# A nanobody interface with an Alicyclobacillus (2Fe-2S)-binding protein

The starting design was a nanobody (VHH) modelled against a (2Fe-2S)-binding protein from Alicyclobacillus. All structures and effects on binding described here came from structure prediction, not from experiments at the bench.

Target sequence: MSWTRIASVDELSVGAMKQVTVEDEDIALYHLEDGFYATSDACSHASQPLSKGSLTGHVVACPKHGGKFDIHTGQAVAFPCVIPIQVYQVEVRGTEVWLDF

Starting nanobody: QVQLVESGGGLVQAGGSLTLSCVASGRNVGKYSLGWFRQAPGKEREFVAAIIASNRYPNYADSVKGRFTISRDDAKNTVYLQMNSLKPEETAVYYCAAGRNLYGANVDRSKLYWGQGTQVTVSS

Predicted structure:
């Protein structure tokens, strides 16, 4: 297990996302209605930063090409994205958000 | 901090088959996506195949789809490339690669770990 603290619970409102860098890798952190989630920030289609896209419910849209991913599973849910993205486990511990990286 | 050691290269006739292996070692290697690139003399290193860590989804270069199969044994931290129906133009050094965001050809190669390479020679 390789848990690392990546954020405070209060720094990201529900419905928002942000980029977090862990060991030189960019991670997208999402605060959804049902909790915190994390994925690769690099879209599997064209490496565009997902944290710069748009978020609707539990679906993130890539900023350039309209591809979409289900944040819960990493599955591609809209063309041109086909390849699922890397997902990471997240836990809230007190007021802190932790990532299994 | 990831080390990669390839094996299984060699000489094969056109139309033949080979299986490449790559053993990954280091901290948290199970959380790295693994893949293969190849480099023919005088050419750029090109993407061949990758298998994503969290979901084991395979991706292939168009030129090898249907002929090559990537697979992964997490108990052995080993990635395999089964190469069938080999063509002479596939003669190259094949490199194992590991990365957090290794999905395909558009990866930031400066963030990848690389093996030493294994020579594959396909005779015409």
């Amino acid at each position: 297990m390789s848990w690392t603290r990546i954020a405070s619970v209060d720094e990201l409102s529900v419905g928002a996302m942000k980029q977090v860098t862990v060991e030189d890798e960019d991670i997208a952190l999402y605060h959804l209605e049902d909790g915190f989630y994390a994925t690769s920030d690099a879209c599997s289609h064209a490496s565009q930063p997902l944290s710069k896209g748009s978020l609707t419910g539990h679906v993130v849209a890539c900023p350039k090409h309209g591809g979409k991913f289900d944040i819960h599973t990493g599955q591609a849910v809209a063309f041109p994205c086909v390849i699922p993205i890397q997902v990471y486990q997240v836990e809230v511990r007190g007021t802190e958000v932790w990532l299994d990286f | 901090q990831v080390q990669l050691v390839e094996s299984g290269g060699g000489l094969v006739q056109a139309g033949g088959s080979l299986t490449l292996s790559c053993v990954a070692s280091g901290r948290n290697v199970g959380k790295y996506s693994l893949g293969w690139f190849r480099q023919a003399p005088g050419k750029e290193r090109e993407f061949v195949a990758a298998i994503i860590a969290s979901n084991r989804y395979p991706n292939y270069a168009d030129s090898v789809k249907g002929r090559f199969t990537i697979s992964r044994d997490d108990a052995k931290n080993t990635v395999y490339l089964q190469m069938n129906s080999l063509k002479p133009e596939e003669t190259a050094v094949y490199y194992c690669a590991a990365g957090r965001n290794l999905y395909g050809a558009n990866v930031d190669r400066s963030k990848l770990y690389w093996g030493q390479g294994t020579q594959v020679t396909v005779s015409s």

Residues are numbered sequentially along each chain, not by an antibody scheme. All three binding loops met the target. CDR1 reached target S2 and D100, while CDR2 lay along the target's I83 to V87 stretch. CDR3 ran from target E25 and F101 across to H45 and S47, with binder Y103 resting among target S44, I83 and I85.

Each trial edited the nanobody and was compared with the baseline, the best design up to that point.

## CDR2 and its neighboring loops

Trial 1 combined I52G, S54M and Y103F, and predicted binding was far weaker. The variant could not be placed on the target with confidence. Binder S54 had hydrogen-bonded to the backbone of target V87, and Y103 to target S40 and the Q86 backbone. Both hydroxyls were now gone, and glycine may have loosened CDR2, but the three effects could not be separated.

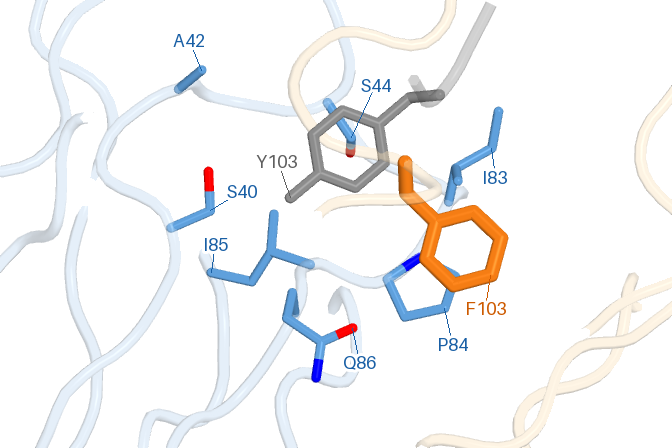
Y103F beside target S40, S44 and I83 to Q86, with the old side chain gray, the new one orange and target residues blue. The close-ups each come from a single predicted structure, whose polar contacts are dashed; only those that persist from model to model count as bonds in the text.

Trial 2 made A53Q, S54N and N55L, which together far outperformed the starting design in silico. Binder Q53 formed a hydrogen bond to target Q86, which alanine had only grazed. Position 54 traded its contacts with target Q86 and V87 for hydrogen bonds to the backbones of T73 and I85. L55 gave up asparagine's bond to the I85 backbone but lay against target Q75 as well as P84. Binder K31 and I52 also gained contacts.

The loop seemed to have divided its labor, with an amide at 54 satisfying backbone groups and a nonpolar side chain at 55 covering the proline. No single edit could be credited, and all three entered the baseline.

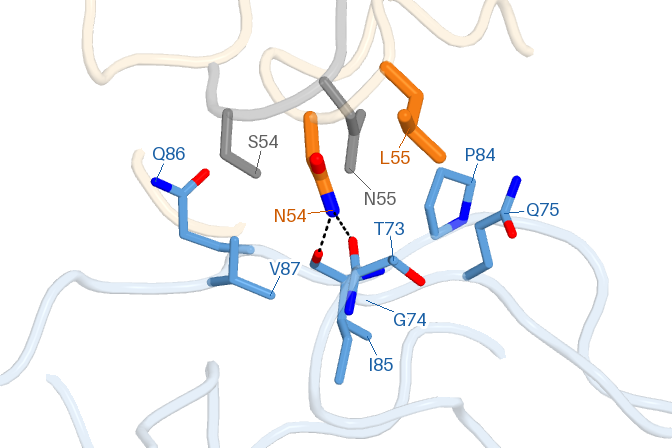
S54N and N55L near target T73 to Q75 and P84 to V87.

Trial 3, N28R in CDR1, left predicted binding about the same. Where asparagine had made little contact, arginine touched target S2, formed a salt bridge with D100 and hydrogen-bonded to the F101 backbone. However, binder K31 lost its own contacts with target F101. The two basic residues may have competed for one site, and N28 was kept.

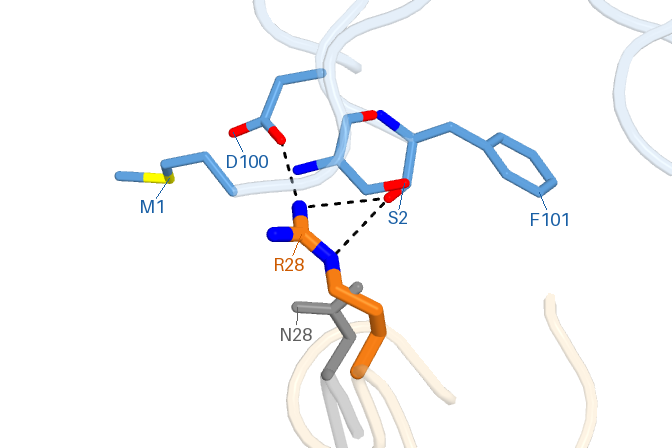
N28R with target M1, S2, D100 and F101.

In trial 4, L55F gave stronger predicted binding. Phenylalanine kept leucine's contacts with target Q75 and P84 and extended to T73. A broad aromatic face probably covered this patch more fully, and such rings stack well against proline. Binder N28 gained a hydrogen bond to target S2, while Q53 lost its bond to target Q86, suggesting that the latter was dispensable. F55 joined the baseline.

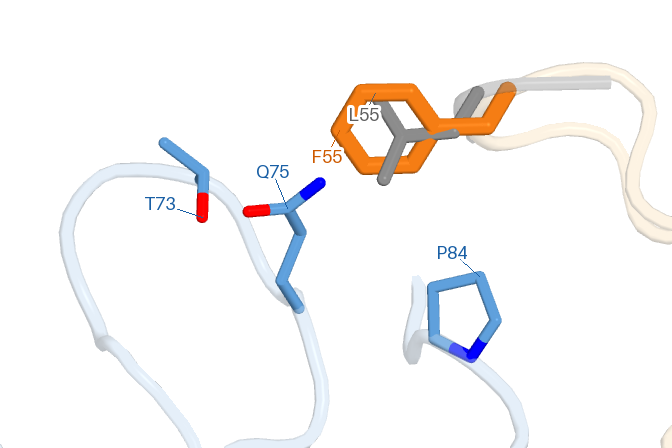
L55F next to target T73, Q75 and P84.

## The surfaces around target E25 and I83

With R100H in trial 5, predicted binding became much weaker. The binder's arginine had rested against target E25 and F101. Histidine kept F101 but touched Y88 in place of E25, and binder R27 lost a hydrogen bond to target S2. A long, positive side chain plausibly suited the acidic E25 better than a short, mostly neutral ring, although no salt bridge had been modelled there.

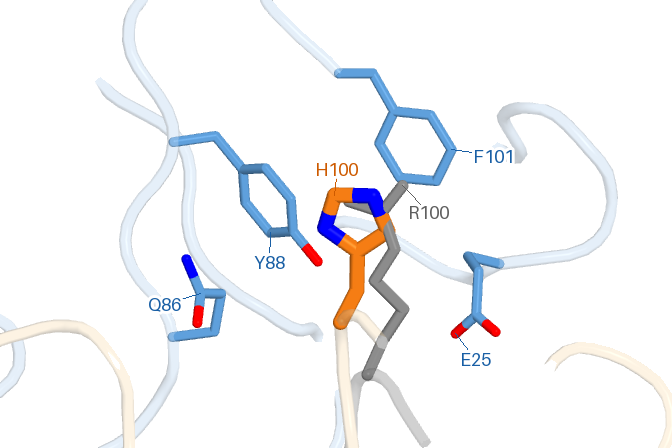
R100H among target E25, Q86, Y88 and F101.

Trial 6 introduced Y57N, which was expected to hurt binding severely. Tyrosine had covered target I83 and P84, and with asparagine the model found no reliable arrangement of the complex. A small polar amide was probably a poor cover for these nonpolar side chains.

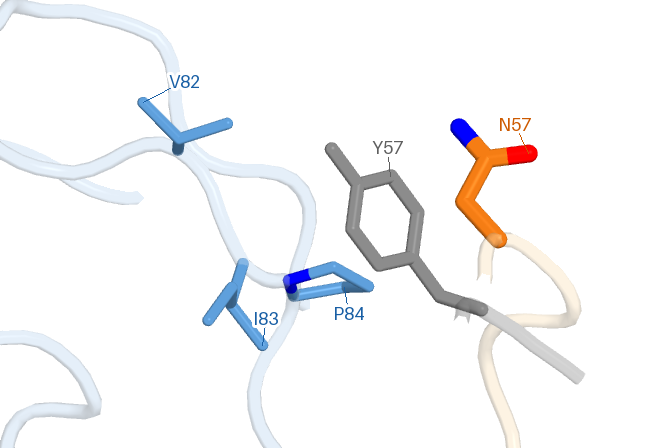
Y57N laid onto the earlier design's pose, beside target V82, I83 and P84.

The Y103E variant of trial 7 underperformed by a wide margin in silico. Glutamate still touched target S44 and I83, but lost tyrosine's contact with I85 and its hydrogen bonds to S40 and the Q86 backbone. Placing a charge beside isoleucine, where it would have to shed water, may have added to the cost.

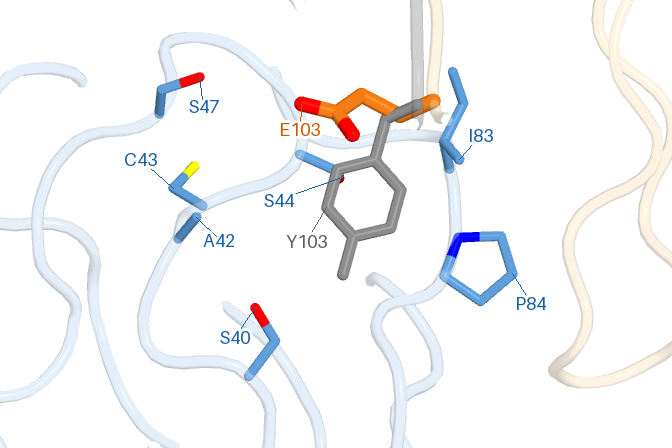
Y103E near target S40, A42 to S44, S47, I83 and P84.

Trial 8 tested N59M, and predicted binding weakened sharply. Asparagine had rested against target I83, so a nonpolar replacement might have seemed suitable, yet the complex could no longer be modelled with confidence. That modest contact did not explain so large a loss.

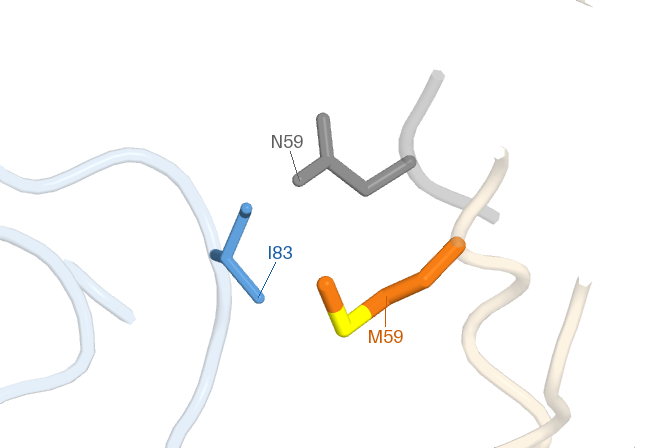
N59M with target I83.

In trial 9, Y103M was expected to hurt binding greatly. Methionine touched target S44 and I85 but not I83, and made neither of tyrosine's hydrogen bonds. Binder Q53 regained its bond to target Q86 as K31 lost one to the same residue. With both a charged and a nonpolar replacement faring poorly, the site appeared to favor tyrosine's combination of a rigid ring and a polar tip.

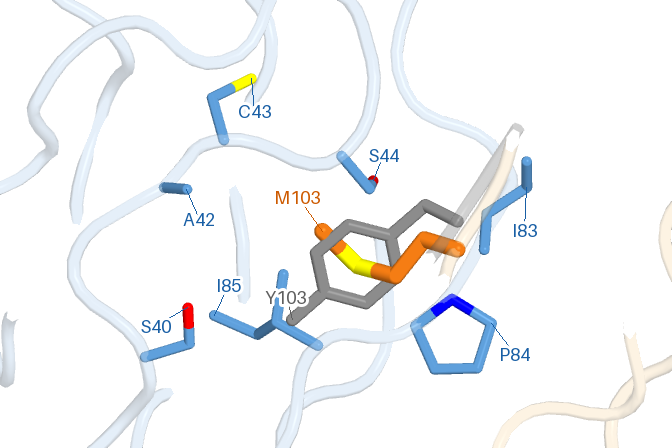
Y103M among target S40, A42 to S44 and I83 to I85.

## Backbone contacts and the interface rim

Trial 10 brought together F55Y, N101G and N106R, and the set fell far below the baseline in silico. Y55 added a hydrogen bond to the target's T73 backbone while staying against Q75 and P84. In CDR3, glycine removed binder N101's bond to target S40. R106 lay against target A46 and kept the backbone bond to S47, but lost asparagine's bond to the H45 backbone. Binder K111 gained a salt bridge with target D26. The lost CDR3 bonds may have outweighed the gains, though tyrosine at 55 was never tested alone.

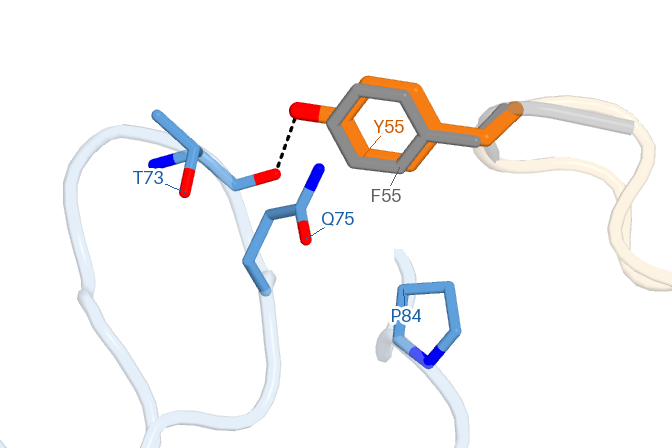
F55Y beside target T73, Q75 and P84.

Trial 11, N54H, made predicted binding much weaker. Asparagine had linked the backbones of target T73 and I85, whereas histidine made neither bond and leaned against V87. Binder K31 also lost its backbone bond to target Q86, and Y103 its contact with target I83. Histidine can form hydrogen bonds, so the likely difficulty was fitting its ring where the compact amide had been.

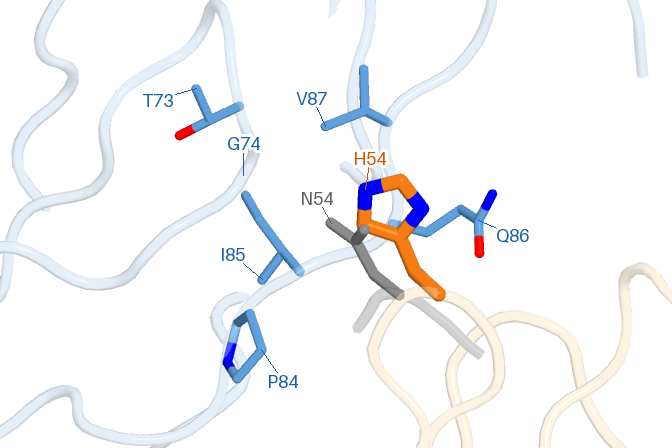
N54H near target T73, G74 and P84 to V87.

In trial 12, R27Y, N54I and Y57F were together expected to hurt considerably. Y27 lost arginine's salt bridge with target E23 and hydrogen bond to S2. I54 nestled along target P84 to V87 but could not make asparagine's two bonds. F57 preserved the contacts with target I83 and P84, making positions 27 and 54 the likelier sources of the loss.

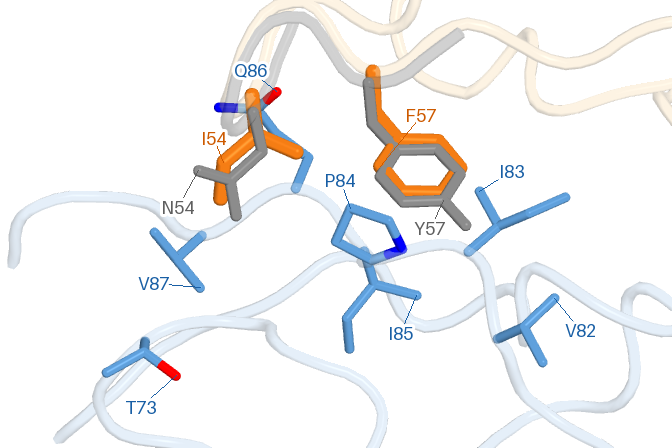
N54I and Y57F with target T73 and V82 to V87.

Trial 13 combined R27I, K31R and N59H, and predicted binding was far weaker, with no trustworthy placement on the target. Isoleucine could not supply the charge that R27 had offered target E23. Binder K31 had engaged target Q86, D100 and F101, an arrangement that the bulkier tip of arginine might have disturbed. N59H also altered a neighbor of target I83, so the cause remained unresolved.

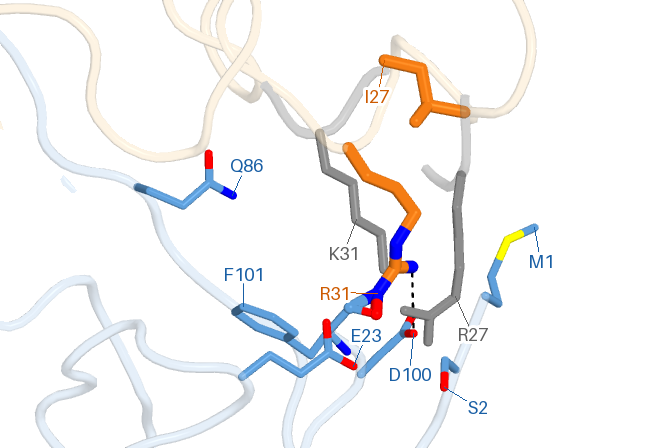
K31R and R27I near target M1, S2, E23, Q86, D100 and F101.

## The CDR3 site beside target S44

Trial 14 made N28V, F55L and Y103I, a combination that underperformed heavily in silico. V28 lost hydrogen bonds to target S2 and the F101 backbone. L55 withdrew from target T73, undoing the edit of trial 4, and I103 retained only S44 among tyrosine's partners. All three loops had given up contacts, and new ones from binder Q53 and N54 to target Q86 evidently did not compensate.

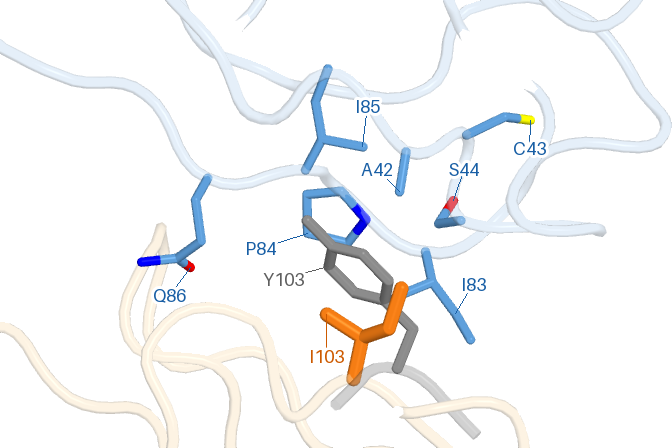
Y103I among target A42 to S44 and I83 to Q86.

With Q53A, F55N and Y103S in trial 15, predicted binding was again much weaker. Position 53 scarcely reached target Q86 before or after. N55 only brushed the patch that phenylalanine had covered, and S103 only brushed target S44 and I83. Binder N54 also lost its bond to the target's T73 backbone. Shrinking two aromatic residues probably left both surfaces poorly covered.

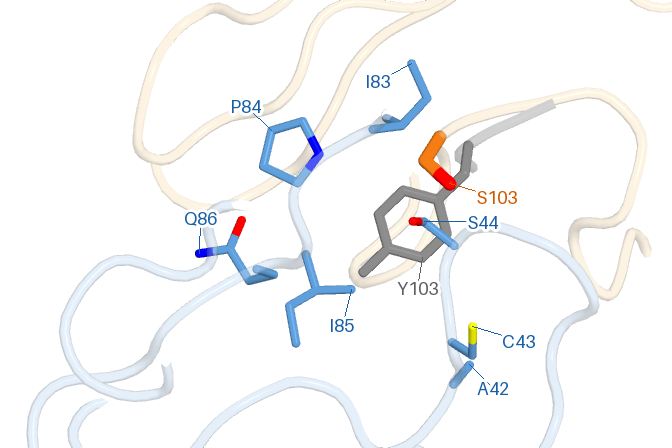
Y103S with target A42 to S44 and I83 to Q86.

Trial 16 tested Y103S alone, and predicted binding was weaker. Serine kept a hydroxyl but was apparently too short to carry it to target S40 or Q86. Binder K111 gained a salt bridge with target D26. The loss was milder than in trial 15, implicating Q53A, F55N or both in that result. It was also milder than with glutamate or methionine, perhaps because a vacancy cost less than an ill-fitting side chain.

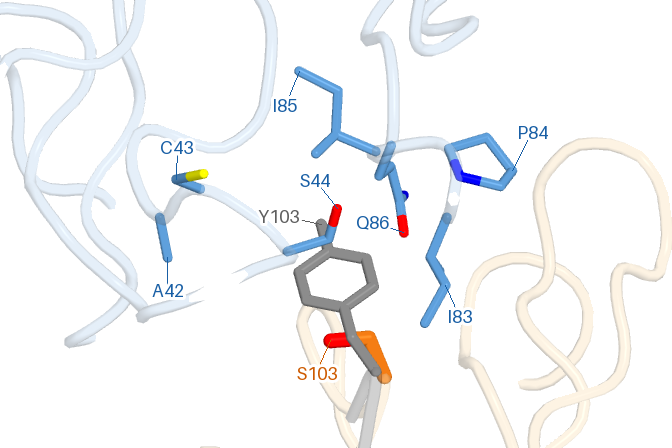
Y103S beside target A42 to S44 and I83 to Q86.

## What the target wants from a binder

The best design came from trial 4 and carried A53Q, S54N and N55F relative to the start. Its interface was modelled with confidence, and its predicted binding was far stronger than the starting design's.

Final nanobody: QVQLVESGGGLVQAGGSLTLSCVASGRNVGKYSLGWFRQAPGKEREFVAAIIQNFRYPNYADSVKGRFTISRDDAKNTVYLQMNSLKPEETAVYYCAAGRNLYGANVDRSKLYWGQGTQVTVSS

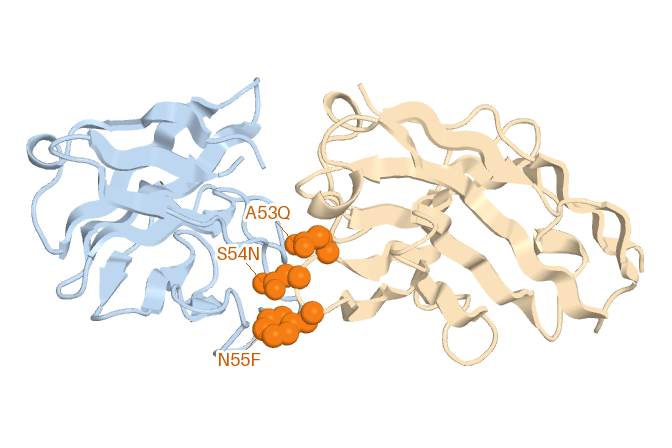
The final complex, with the target pale blue, the binder pale orange and side chains that differ from the start as orange spheres.

The predictions favored aromatic cover around target I83 to I85, supplied by binder F55, Y57 and Y103, with the tyrosine at 103 also hydrogen-bonding to target S40 and Q86. They favored a compact amide at binder 54 to link the target's T73 and I85 backbones, arginine at 100 beside target E25, and asparagine at 59. Binder R27 and K31 paired with target E23 and D100, and binder N101 and N106 added hydrogen bonds, although these four were changed only in combinations.

The modelled results argued against shrinking the aromatic residues, replacing Y103, or exchanging N54's backbone bonds for bulk. An added salt bridge at the rim brought no predicted benefit when it came at the expense of existing contacts.